# Reshaping a nanobody against an ATP-cone protein

The surface this nanobody covers on its target, an ATP-cone domain-containing protein, is a stretch of helices with a short connecting loop. Charged side chains lie among aliphatic and aromatic ones there, and the binder meets them with its three variable loops, CDR1, CDR2 and CDR3. All structures and binding outcomes here are computed rather than measured.

Target: MPKTVIKKDGRKEPFIKEKIVVSAVKSGASVEVARDIAEKIEEHPKDEIKTLWIRKQVSDELKLHNPDWLKRWYSYDKNVKRLHKYGY

Starting nanobody: QVKLEESGGGLVQAGGSLRLSCAASERDLSFSPMAWFRQAPGAEREFVAVITGLTGVTYYADSVKGRFTISRDNAKVTVYLQMNNLKREDTAVYFCAVGEGGGYYPSDSYYDYWGQGTQVTVSS

Predicted complex (target, then binder):
């Protein structure tokens, strides 16, 4: 079970499952989906995991939980690539 | 190094079924999305299906929806593709892929690791 997260700059902080829940809800997930994601990440066998890995897992799961996300993401990604580097 | 080994391909008559397997060798890929792609002779590689590592959500290409089922066994770090009601158009080399890249799931640029492929041939 994770106990520590490693931030982008190398700092270490305690693993707090509820931070994942909050981030997922802020990104548009239902509370039920957000908690399921957070519980699965908590089952990770390593004691230390990277914040960037957590963010990628949450993002990937949210995209597939919302079929309209795939359509919006595909349209957005094509437009951002045509404008070169601007996007989010 | 990560190795992905596909198996289960072969020759089958139209309307038949096959089950593909892909085993990962050295990474804890139980948390990463795993996907199947295919490439027919002379064609570009195309997306078939993906399954997420955390919640097991699936997404399928329209051409296989309702006929193919992707699943995974996290304890064995293995992804499966059950292919039913096979058609001649399904003839291709099928590739297993695992993602840690950025971008869009149907795009092959999302996936960092690829297997060597297994041939599926559907005859009438």

Residues are numbered sequentially along each chain, not by an antibody scheme. Each step makes substitutions in the baseline, the best binder so far, and is compared with it.

1. Leu54→Asp/Tyr105→Leu. In CDR2, Leu54 rests against the target's Lys40, Ile41, Gln57 and Glu61, with a backbone hydrogen bond to Glu61. In CDR3, Tyr105 lies on target Lys63, Leu64 and Leu70 and hydrogen-bonds to the Asp60 backbone. The variant is less likely to bind, by the model, and has no reliable pose. A carboxylate beside Glu61 is a plausible problem, though the smaller side chain at 105 may also matter.

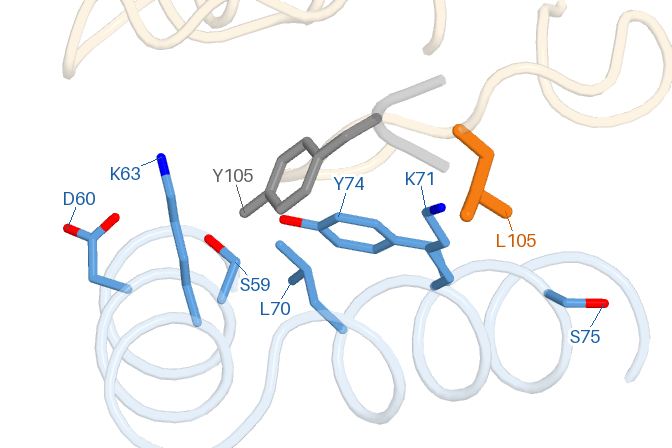
Tyr105→Leu near target Asp60, Lys63 and Leu70, with the old side chain gray, the new one orange and target residues blue. Dashes in these pictures mark polar contacts in a single prediction; the description keeps to bonds found in a majority of the models.

2. Leu54→Val/Tyr105→Trp/Tyr110→Thr. The same two positions change along with CDR3's Tyr110, which touches and hydrogen-bonds to the target's Asp60. By the model, binding is less likely, and the placement is uncertain. Valine and threonine may be too short to reach their predecessors' partners, or tryptophan may be too bulky.

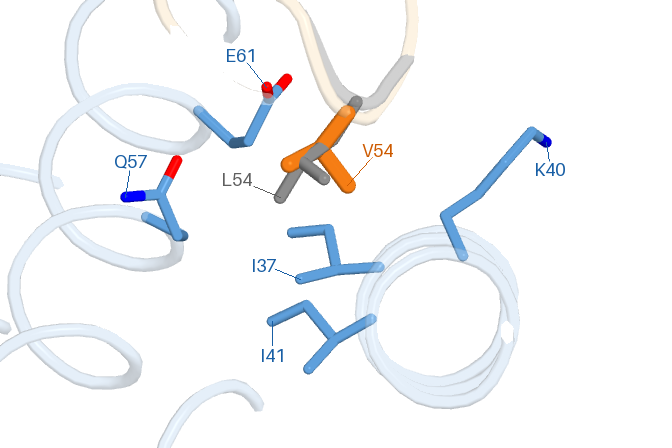
Leu54→Val beside target Lys40, Ile41, Gln57 and Glu61.

3. Ser32→Asn/Leu54→Phe/Tyr59→Lys/Glu100→Asp. Alongside Leu54, this changes CDR2's Tyr59, which lies on target Leu64 and Leu70. Ser32 in CDR1 and Glu100 in CDR3 only graze target Gln57 and Lys56, respectively. The model rates this design less likely to bind and cannot place it with confidence. Lysine may be a poor partner for the leucines, and a rigid ring may fit badly at 54.

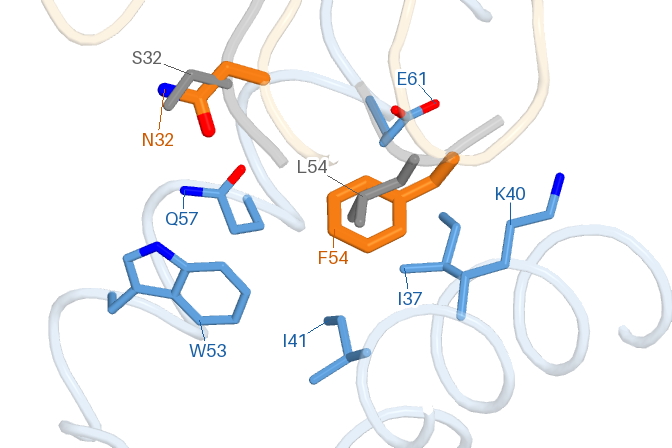
Leu54→Phe and Ser32→Asn with target Ile41, Trp53, Gln57 and Glu61.

4. Phe31→Gln/Thr52→Trp/Tyr104→Met/Tyr105→Ser. CDR1's Phe31 covers target His44, Pro45 and Trp53, while CDR2's Thr52 hydrogen-bonds to Glu61 and touches Leu64. In CDR3, Tyr104 leans on target Trp73, next to Tyr105 on its leucine patch. Binding is less likely, by the model, and no dependable pose emerges. Tryptophan may crowd the space by Glu61, and serine offers the leucines little nonpolar surface.

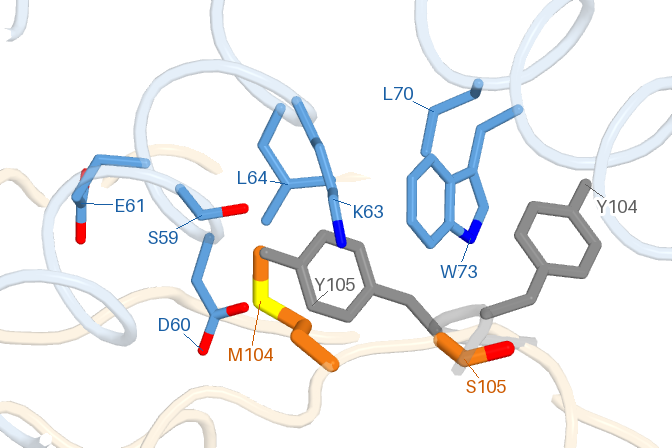
Tyr105→Ser and Tyr104→Met overlaid on the baseline pose, near target Lys63, Leu64, Leu70 and Trp73.

5. Leu54→Gln/Glu100→Arg/Gly101→Val. Leu54 sits by the target's Ile41, Glu100 brushes its Lys56, and Gly101 makes a backbone hydrogen bond to that lysine. The model finds the result less likely to bind, with no convincing placement. Arginine could repel Lys56, glutamine makes a nonpolar contact more polar, and valine restricts a flexible backbone, so the cause stays open.

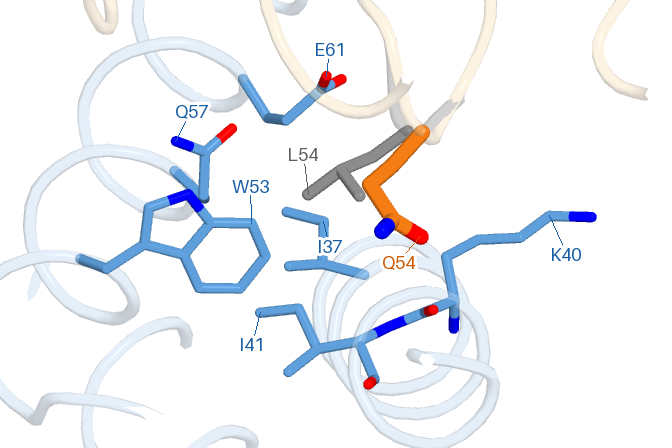
Leu54→Gln overlaid on the baseline pose, near target Lys40, Ile41 and Glu61.

6. Pro33→Leu/Tyr59→Trp/Gly102→Phe/Tyr105→Met. CDR1's Pro33 hardly reaches target Asp60, and CDR3's Gly102 has no lasting contact. Tyr59 and Tyr105 share the target's Leu64 and Leu70. This combination is more likely to bind, by the model, and becomes the baseline. Leu33 now presses on target Asp60, Trp59 on Leu64, Phe102 on Lys56, and Met105 on Asp60, Lys63 and Leu64. Thr55 reaches target Asp36, while Tyr110 stops packing against Asp60. Covering the nonpolar stems of charged side chains probably helps, though no substitution can claim the gain alone.

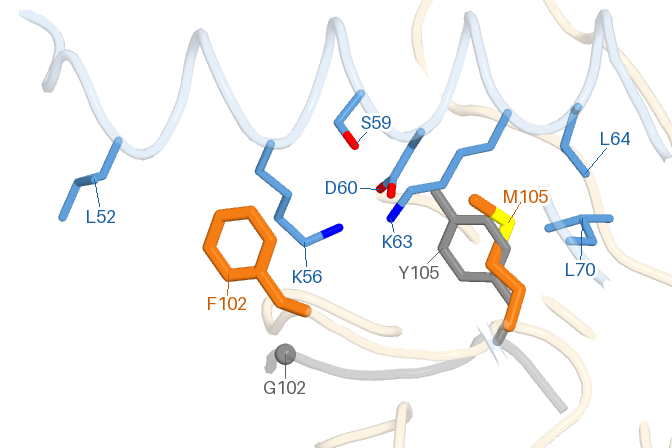
Tyr105→Met and Gly102→Phe with target Lys56, Asp60, Lys63 and Leu64.

7. Thr52→Ser/Glu100→Val. Thr52 hydrogen-bonds to target Glu61 and rests against it and Leu64, while Glu100 skims Lys56. By the model, the variant is much more likely to bind, and both substitutions carry forward. Ser52 keeps the hydrogen bond without the packing, and Val100 remains peripheral. Elsewhere, Trp59 gains target Lys71, framework Asp62 forms a salt bridge with that lysine, and Tyr104 reaches Trp69. Leu54 gives up Gln57 and its backbone bond to Glu61, and Thr55 leaves Asp36. Removing a methyl group or a charge may let the binder settle differently against the helices.

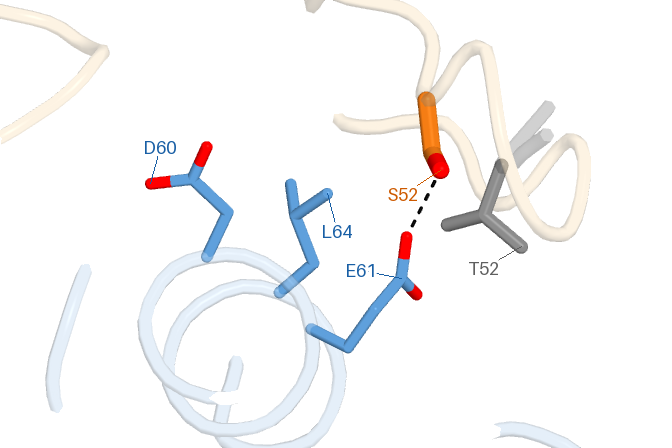
Thr52→Ser beside target Asp60, Glu61 and Leu64.

8. Ser52→Trp/Val100→Ser. Ser52 supplies the hydrogen bond to target Glu61, and Val100 is at the fringe of Lys56. The model makes this pair much less likely to bind and finds no trustworthy pose. Tryptophan is the likelier cause, since it puts a large ring where a small hydroxyl meets the target, but the substitutions are not tested apart.

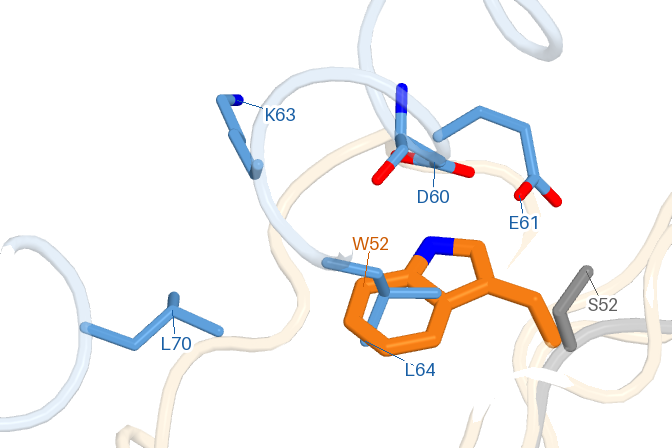
Ser52→Trp overlaid on the baseline pose, near target Glu61 and Leu64.

9. Val50→Ile/Leu54→Gln/Gly103→Tyr/Pro106→Leu. In CDR2, Val50 grazes target Leu64, and Leu54 now nestles against Ile37, Lys40, Ile41 and Glu61. In CDR3, Gly103 makes a backbone hydrogen bond to target Lys63, and Pro106 lies on Leu70 and Tyr74. Binding becomes far less likely, by the model, and the pose is unresolved. Glutamine may suit the isoleucines poorly, and replacing both a glycine and a proline could reshape CDR3.

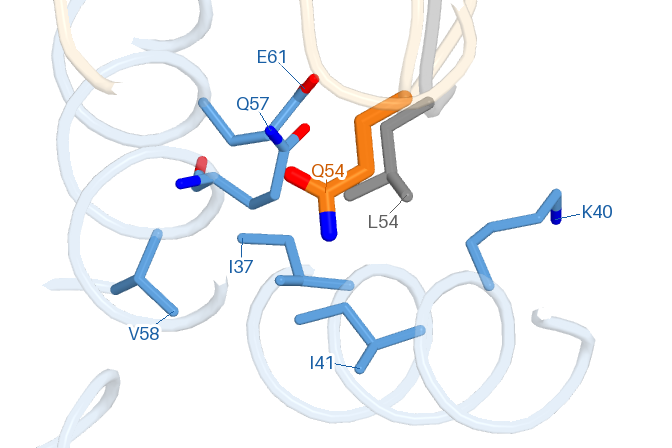
Leu54→Gln overlaid on the baseline pose, near target Ile37, Lys40, Ile41 and Glu61.

10. Leu54→Ile/Trp59→Tyr. Leu54 occupies the patch around target Ile37 and Ile41, and Trp59 now spans Pro67, Leu70, Lys71 and Tyr74. These conservative changes leave the design less likely to bind, by the model. Ile54 trades Ile37 for Gln57, with Thr55 picking up Ile37. Tyr59 keeps only Pro67 and Leu70, which suggests that tryptophan's broader ring is useful, although the different branching at 54 could contribute.

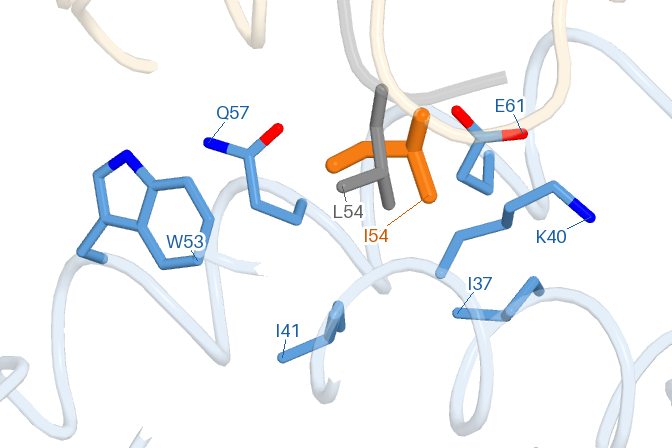
Leu54→Ile among target Ile37, Lys40, Ile41, Gln57 and Glu61.

11. Gly101→Ala/Tyr104→Phe. Gly101 hydrogen-bonds through its backbone to target Lys56. Tyr104 sits among target Trp69, Leu70, Trp73 and Tyr74 and hydrogen-bonds to the Leu70 and Tyr74 backbones. The model considers the variant about as likely to bind, so the baseline stays. Ala101 only brushes Lys56, and Phe104 keeps the packing without the hydrogen bonds. Those bonds seem to add little, with nonpolar contact doing the work at 104.

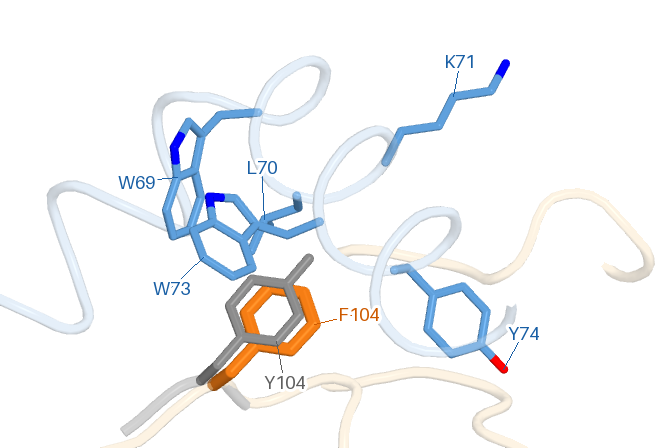
Tyr104→Phe among target Trp69, Leu70, Trp73 and Tyr74.

12. Phe31→Glu/Trp59→Lys/Val100→Gln/Gly103→Asp. Phe31 covers target His44, Pro45 and Trp53, and Trp59 stretches from Pro67 to Tyr74. Val100 skims target Lys56, and Gly103 bonds to Lys63. By the model, this design is far less likely to bind. Glu31 hydrogen-bonds to His44 and still touches Trp53, while Gln100 and Asp103 keep the old contacts. Lys59, however, merely grazes Lys63 and Leu64. The salt bridge from Asp62 disappears, as do Phe102's contact with target Arg55 and Tyr104's with Trp69. Losing the tryptophan's coverage is the most plausible cause.

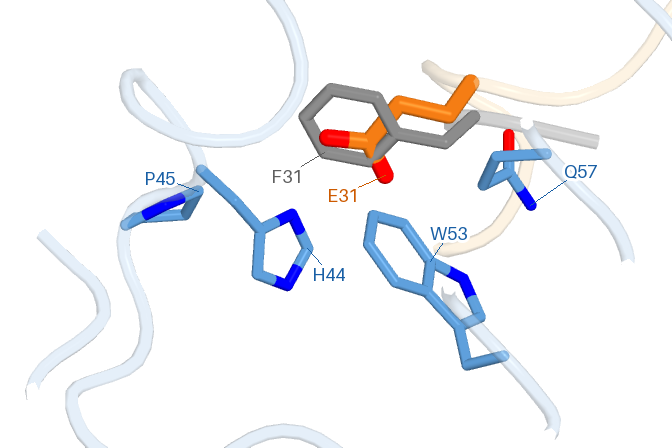
Phe31→Glu beside target His44, Pro45 and Trp53.

13. Gly101→Leu/Met105→Asn. Gly101 has its backbone bond to target Lys56, and Met105 lies across Asp60, Lys63, Leu64 and Leu70. The variant is much less likely to bind, by the model, and its pose shifts. Leu101 scarcely meets Lys56, and Asn105 holds no stable contact. Leu33 gains target Leu64, but Val57 leaves His65, Phe102 leaves Ser59, and Gly103 loses its bond to Lys63. A short polar amide probably cannot fill methionine's place, and bulk at 101 may also disturb the loop.

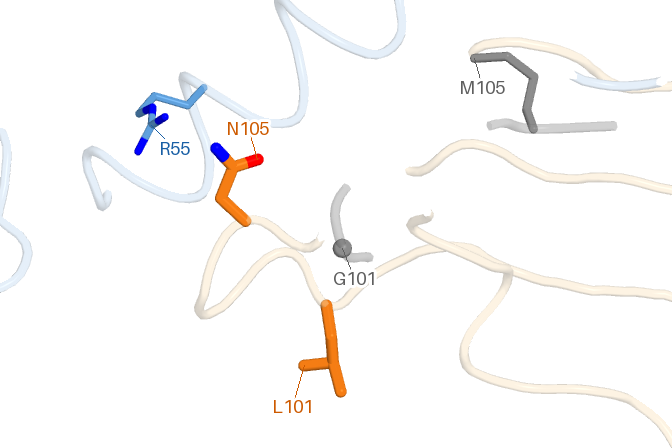
Met105→Asn and Gly101→Leu near target Arg55, with the old binder overlaid on the new pose.

14. Phe31→Ile/Phe102→Tyr/Tyr104→Ile. Phe31 rests on target His44, Pro45 and Trp53, Phe102 on Arg55, Lys56 and Ser59, and Tyr104 in the cluster around Trp69 and Trp73. The model judges this set more likely to bind, making it the baseline. Tyr102 keeps the packing and adds a hydrogen bond to the Lys56 backbone, while Ile104 touches Lys63, Trp69 and Trp73. Ile31 has no lasting contact, but neighboring Leu29 meets Pro45, and Ser30 lies against Trp53 with a backbone hydrogen bond. Leu33 leaves target Asp60, and Pro106 leaves Leu70. The new hydroxyl and the rearranged CDR1 could both help.

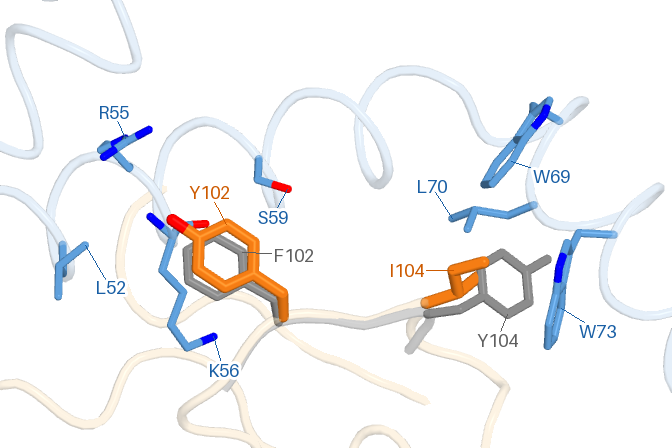
Tyr104→Ile and Phe102→Tyr with target Arg55, Lys56, Ser59, Trp69 and Trp73.

15. Asp28→Leu/Leu29→Ile/Ser30→Arg/Tyr110→Phe. In CDR1, Asp28 grazes target Lys46, Leu29 touches Pro45, and Ser30 holds Trp53. Tyr110 now hydrogen-bonds to target Lys56 and Asp60. Binding is far less likely, by the model, with no credible pose. Phenylalanine lacks tyrosine's hydrogen-bonding hydroxyl, and arginine may be too large for the close approach to Trp53.

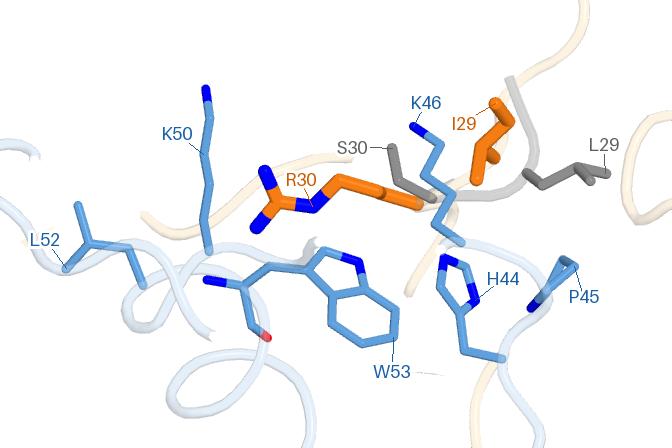
Ser30→Arg and Leu29→Ile overlaid on the baseline pose, near target Pro45, Lys46 and Trp53.

16. Tyr102→Phe/Ile104→Asp. Tyr102 lies along target Arg55, Lys56 and Ser59 and bonds to the Lys56 backbone, while Ile104 meets Lys63, Trp69 and Trp73. The model rates the pair much less likely to bind. Phe102 loses the hydrogen bond and Ser59. Asp104 forms a salt bridge with Lys63 and touches and hydrogen-bonds to Trp73, but leaves Trp69. Leu33 and Pro106 regain their earlier contacts, while Ser30 stops packing on Trp53, and Ser32 and Leu54 lose target Gln57. Since earlier baselines tolerate Phe102, the likelier cost is stripping water from a charge beside the tryptophans, which a salt bridge may not repay.

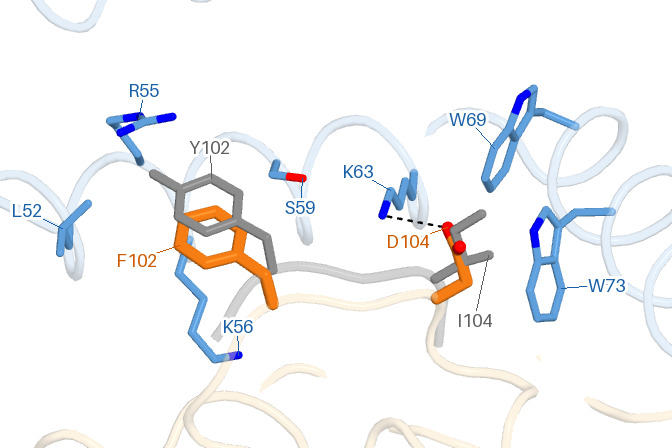
Tyr102→Phe and Ile104→Asp with target Lys56, Ser59, Lys63, Trp69 and Trp73.

The best design overall comes from step 14 and carries Phe31→Ile/Pro33→Leu/Thr52→Ser/Tyr59→Trp/Glu100→Val/Gly102→Tyr/Tyr104→Ile/Tyr105→Met. By the model, it is far more likely to bind than the starting nanobody, though confidence in its interface is only moderate.

Final nanobody: QVKLEESGGGLVQAGGSLRLSCAASERDLSISLMAWFRQAPGAEREFVAVISGLTGVTWYADSVKGRFTISRDNAKVTVYLQMNNLKREDTAVYFCAVGVGYGIMPSDSYYDYWGQGTQVTVSS

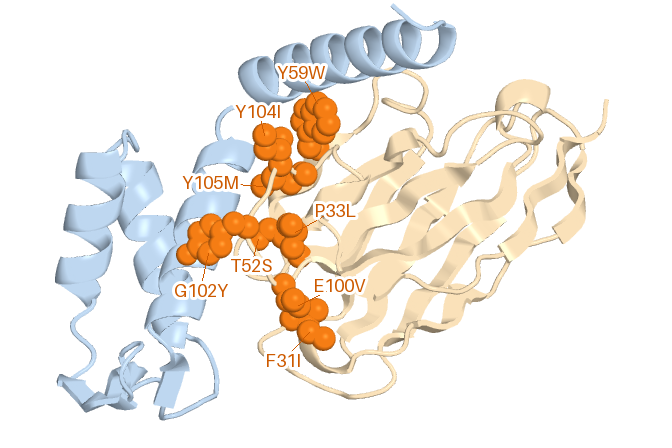
The final complex, with the target pale blue, the binder pale orange and side chains that differ from the start as orange spheres.

On this target, the predictions favor broad nonpolar coverage from Leu64 to Tyr74. On the binder, that means tryptophan at 59, a hydrophobic residue at 104 facing the target's tryptophans, and methionine at 105 over its Asp60, Lys63 and Leu64. Pro106 and framework Phe47 add contact with target Tyr74. Leucine is favored at 54, by target Ile41, although its replacements always come with other changes.

Around that packing, the predictions favor well-placed polar groups: small hydroxyls at 52 and 55 for target Glu61, tyrosines at 102 and 110 for Lys56, and Asp62 for Lys71. The binder's Leu29 and Ser30 cover the edge at target Pro45 and Trp53. The substitutions to avoid, as far as these combined changes can show, are bulk at 52, lysine at 59, a charge at 104 and short polar side chains at 105.